Mutating a minibinder against an Acidobacteriota response regulatory domain

The binder covers a surface formed by two of the target's helices, a short strand and the adjoining loops, where hydrophobic side chains lie among charged ones. The target is a response regulatory domain-containing protein from unclassified Acidobacteriota, and the 66-residue minibinder meets it with two helices. All structures and binding outcomes here come from computation, not measurement.

Target sequence: MLVVGSAASFSPAFEELGRYGYRFEEVADTQAARTYLLRHPADAVLLCLPTARAEAQGAFAWLRDVKEELPVVVISGEADMQPYLAAMECGAFDYFTSLTPVAEMERVLANAVRWRRQKVA

Starting binder, and the first current lead: SREQRYRRRMLKRGLIEARLTVIRRVKAAYRRAKAEGKSPGEQAAILMELARQARERRQELADEYA

Predicted starting complex, target first:
């Protein structure tokens, strides 16, 4: 899994998901993600929404440009309806927050991997 | 195989429909919450339940066309 942006609020969840076998590689932003994906395959992307509005708009622009076969899950420290809508309308595969139960996070990630493997299989 | 391509196409269609459905439901929930003056916590709970239901529907589709 490629994690894009600051995921500090998700560190406990990522530790628990690691016990399920998920591995996370982190990059600072969407520019670094573009560079990373040129050289490395990824099962899915976890896109952390920036808190600054201008940076969030850049993240959504990047999301619209990502190839359909690469699922992007948007993650946020807040459970606000408008950011959810923006992400899903830009083509996000799914969305979760730091309040989402880890079992539901695992379900989101499992679904994304299954989608990815159907596209490349 | 032709069967695998058909199953992938039907799964893809269903997932697109599920995404459009949850978007529509959250938009309606946002409008109602604004009209009723619901708190941010109430809005978060509504969003989380709608998102959970969409995940359940996606799982059903994946199981059907596996």

Q: Binder R55, in helix 2, forms salt bridges with target D94 and E104, hydrogen-bonds to the Y95 backbone and touches V108. Is R55W predicted to improve on the current lead?

A: No, it is a large step backward. Tryptophan trades all those contacts for one with target N111. This acidic site probably needs arginine's charge and hydrogen-bond donors.

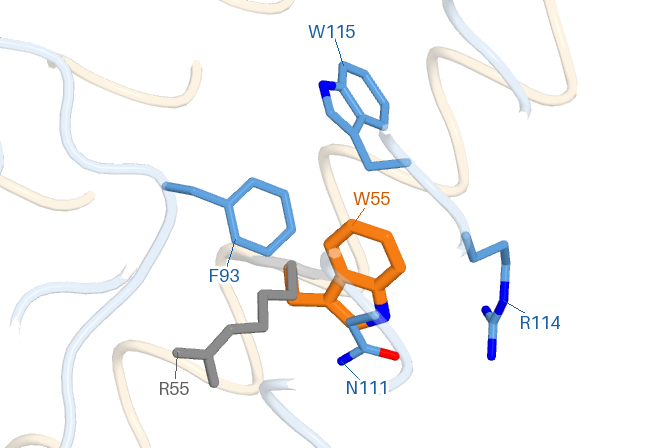
R55W (old side chain gray, overlaid on the new pose; new one orange), with target F93, N111, R114 and W115 in blue. Here and below, any dashes link polar atoms that lie close in one sampled model; a bond that most other predictions lack is treated as absent in the text.

Q: Binder Y30, in helix 1, rests against target M81 and Q82 and hydrogen-bonds to Q82. True or false: Y30L strengthens predicted binding.

A: False; it is essentially unchanged. Leucine loses the hydrogen bond but touches both residues, which may be enough here.

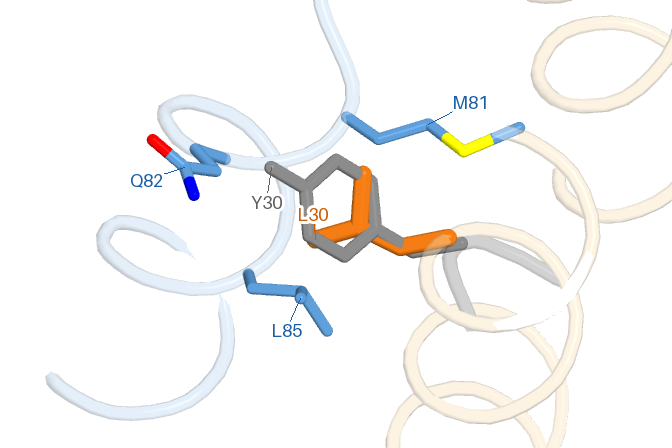
Y30L with target M81, Q82 and L85.

Q: Binder R58, in helix 2, touches target F93, hydrogen-bonds to its backbone and pairs with D94. What is the expected affinity change for R58Y?

A: None to speak of. Tyrosine meets target N111 instead. New contacts from binder R8 and L11 to target Q118, and binder L15 to target F93, may offset the losses.

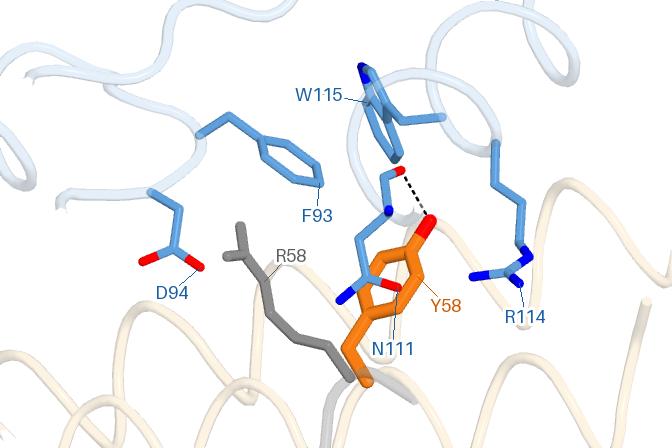
R58Y with target F93, D94, N111, R114 and W115.

Q: Binder V22, in helix 1, sits against target Y84. If the current lead acquires V22L, where does predicted binding move?

A: Sharply downward. Leucine still meets Y84, but other contacts disappear, including binder V26 with target M81. The longer side chain may pry apart a close fit.

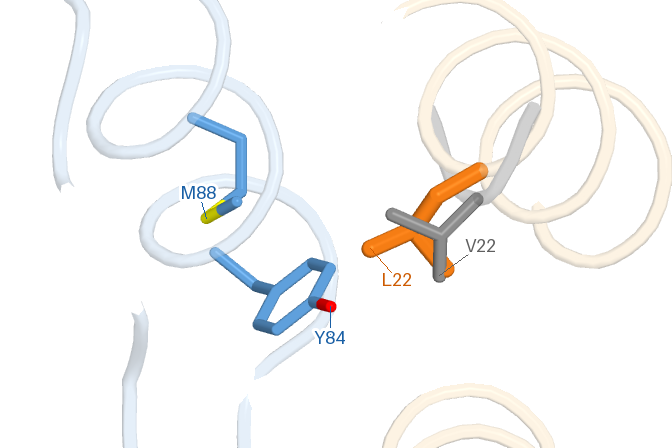
V22L with target Y84 and M88.

Q: Binder Q43, in helix 2, only grazes target M81. Which direction does modelled binding move with Q43F?

A: Downward, by a lot. Phenylalanine makes fuller contact with M81, while binder L47 loses target A79. The rigid ring may displace neighbouring packing.

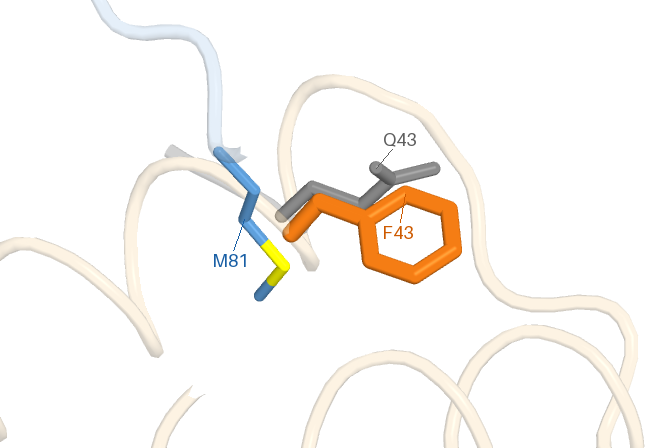
Q43F with target M81.

Q: Binder V26, in helix 1, nestles among target M81, Y84 and L85. True or false: relative to the current lead, V26M is predicted to favor binding.

A: False; it is expected to disfavor binding strongly. Methionine keeps target L85 and reaches Y95, but leaves M81 and Y84. A compact, branched side chain seems to fit this hydrophobic patch better.

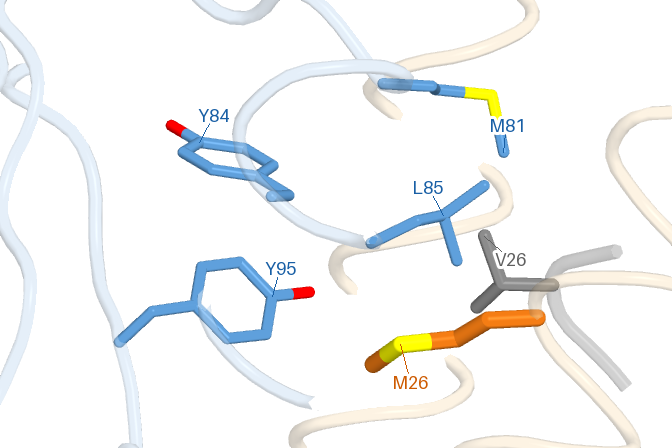
V26M with target M81, Y84, L85 and Y95.

Q: Binder I23, in helix 1, contacts target M88 and E89. Is I23L predicted to be an improvement?

A: No, a major setback. Leucine retains only M88, and binder V22 loses target Y84, although binder R19 gains a hydrogen bond to the target A92 backbone. Since leucine and isoleucine are the same size, the position of the branch probably matters.

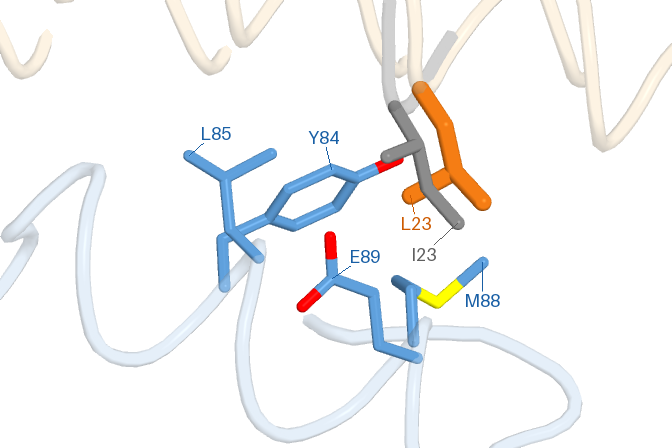
I23L with target Y84, L85, M88 and E89.

Q: Binder L11, in helix 1, just brushes target Q118. True or false: L11M strengthens computed binding.

A: False; it stays about level. Methionine settles against Q118, but binder V22 and A51 lose target Y84, so gains and losses may cancel.

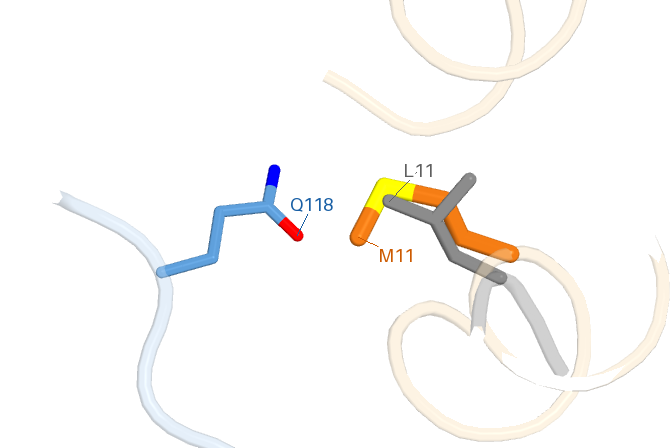
L11M with target Q118.

Q: Binder A29, in helix 1, has only marginal contact with target M81. What affinity change is expected for A29V?

A: A large decrease. Valine engages M81 no better, and distant binder A62 loses its packing against target R114. The contacts do not explain so large a drop.

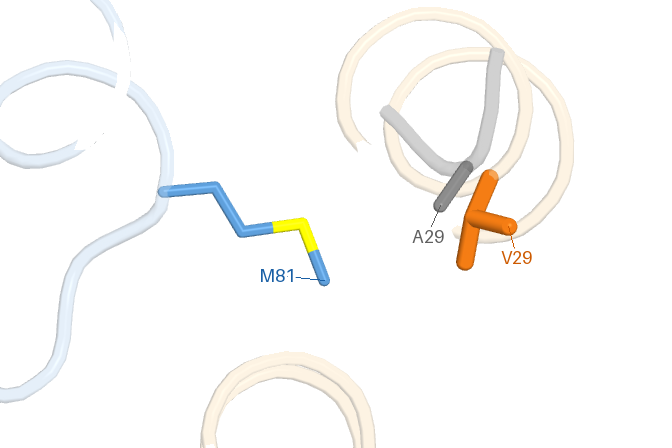
A29V with target M81.

Q: Binder D63, late in helix 2, forms a salt bridge with target R114. Were the current lead to acquire D63E, which way would predicted binding move?

A: Probably nowhere. Glutamate finds no lasting partner on the target, while binder Q59 gains a hydrogen bond to target R107. The original bridge appears dispensable or replaceable.

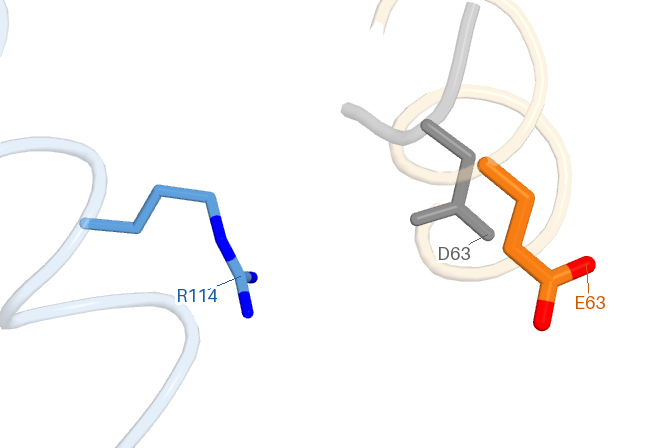
D63E with target R114.

Q: Binder A44, in helix 2, scarcely reaches target A79. Which direction does modelled binding move with A44Y?

A: Downward. Tyrosine touches target A79, T97 and L99 and hydrogen-bonds to T97, but binder V26 and I46 both lose target M81. The new contacts seem to cost more valuable ones.

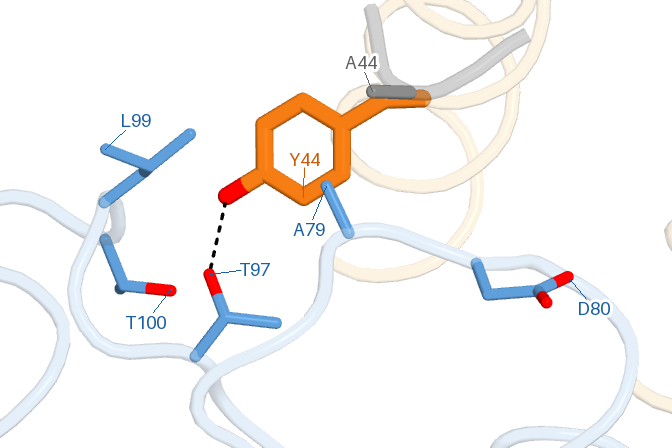
A44Y with target A79, D80, T97, L99 and T100.

Q: Binder K12, in helix 1, forms a salt bridge with target E68, touches W115 and lies near the likewise positive K119. True or false: K12M is predicted to favor binding over the current lead, still the starting design.

A: True, and this variant becomes the current lead. Methionine gives up the salt bridge and lies against target W115, Q118 and K119. A neutral, flexible side chain probably relieves charge repulsion while suiting the tryptophan ring.

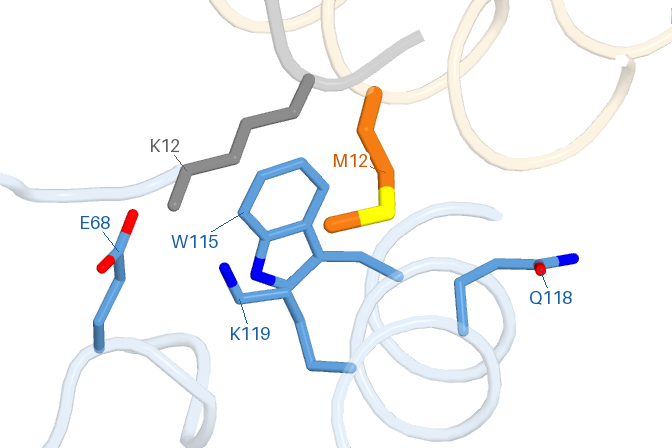
K12M with target E68, W115, Q118 and K119.

Q: With M12 in place, binder Y30 still touches target M81 and Q82 and hydrogen-bonds to Q82. Is Y30F predicted to improve on the current lead?

A: No, a step backward. Phenylalanine keeps both neighbours but lacks the hydrogen-bonding hydroxyl. Leucine lost the same bond without penalty in the earlier trial, so that loss alone is an incomplete explanation. Side-chain shape or the changed background may matter.

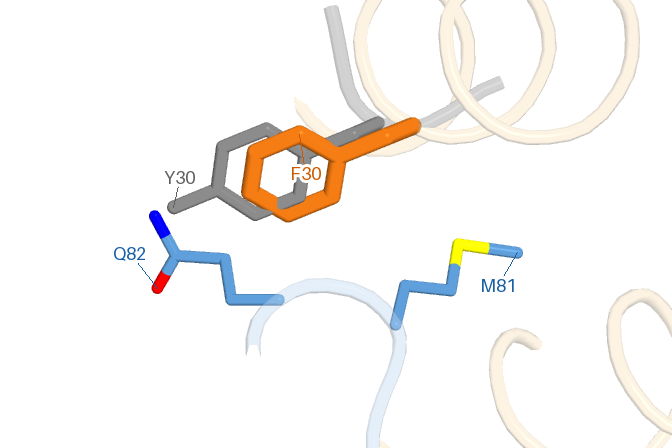
Y30F with target M81 and Q82.

Q: Binder R8, early in helix 1, lies against target Q118 and A121. True or false: R8H strengthens predicted binding.

A: False; it hardly changes. Histidine keeps only Q118, suggesting that reaching the target's last residue adds little.

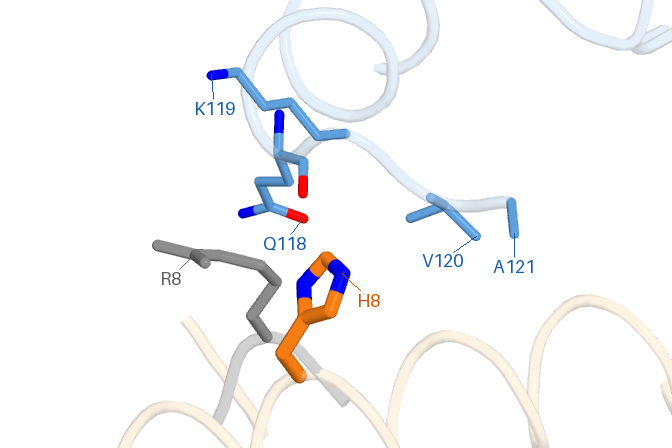
R8H with target Q118, K119, V120 and A121.

Q: Binder K27, in helix 1, touches target L85 and forms a salt bridge with E89. What is the expected affinity change for K27R?

A: None of note. Arginine preserves both interactions, so either long, positive side chain appears to serve.

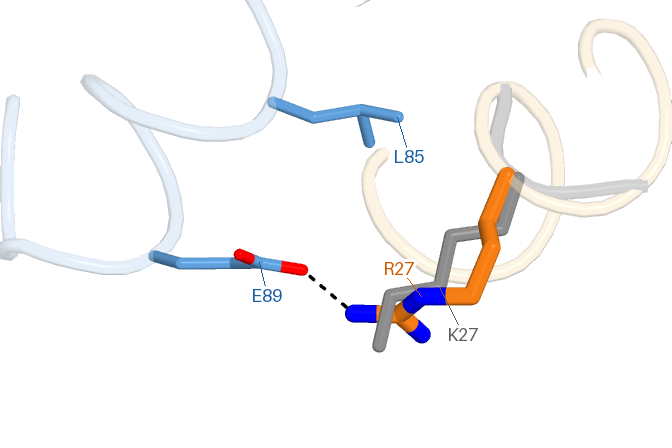
K27R with target L85 and E89.

Q: Binder A62, late in helix 2, touches target R114 and hydrogen-bonds to it through the binder backbone. If the current lead acquires A62V, where does predicted binding move?

A: Upward, and the mutation is carried forward. Valine stays against R114 without the hydrogen bond. Its larger nonpolar surface may cover the arginine's carbon chain better, though the contacts alone do not establish this.

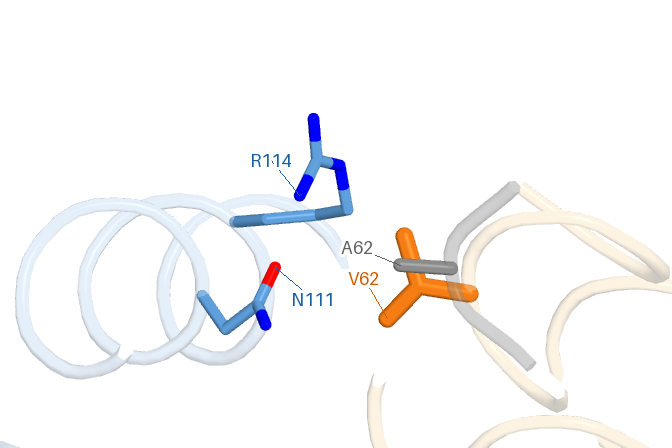
A62V with target N111 and R114.

The best design overall carries K12M and A62V. It is predicted to bind far better than the start, and its interface is modelled with confidence.

Final sequence: SREQRYRRRMLMRGLIEARLTVIRRVKAAYRRAKAEGKSPGEQAAILMELARQARERRQELVDEYA

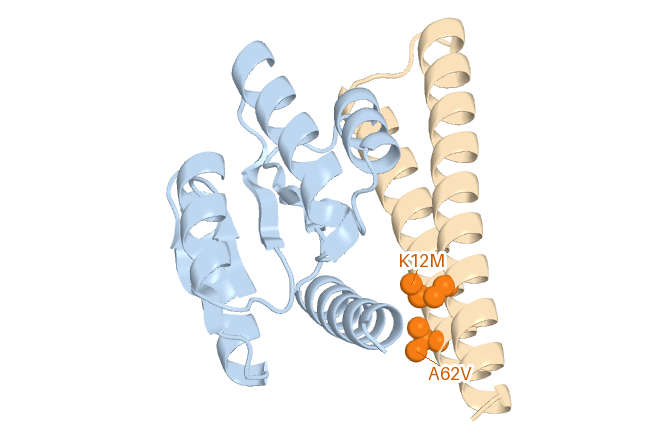
The final complex, with the target pale blue, the binder pale orange and the K12M and A62V side chains as orange spheres.

The predictions favor a closely fitted hydrophobic core, with binder V22, I23, V26, I46 and L47 covering target M81, Y84, L85 and M88. Positions 22, 23 and 26 do better with their beta-branched residues than with the replacements tried. Beside this core, the models favor binder R55 against target D94 and E104. They accept lysine or arginine at binder position 27, while at 30 tyrosine matches leucine and beats phenylalanine.

Along the target's last helix, the predictions favor moderately sized nonpolar side chains: binder M12 by target W115 and K119, and binder V62 by target R114. Binder positions 8, 11, 58 and 63 each tolerate the one mutation tried. The models argue against swapping R55 for a bulky aromatic, reshaping the core, or enlarging binder positions 29, 43 and 44 near target A79 and M81, even when the larger residue gains contacts of its own.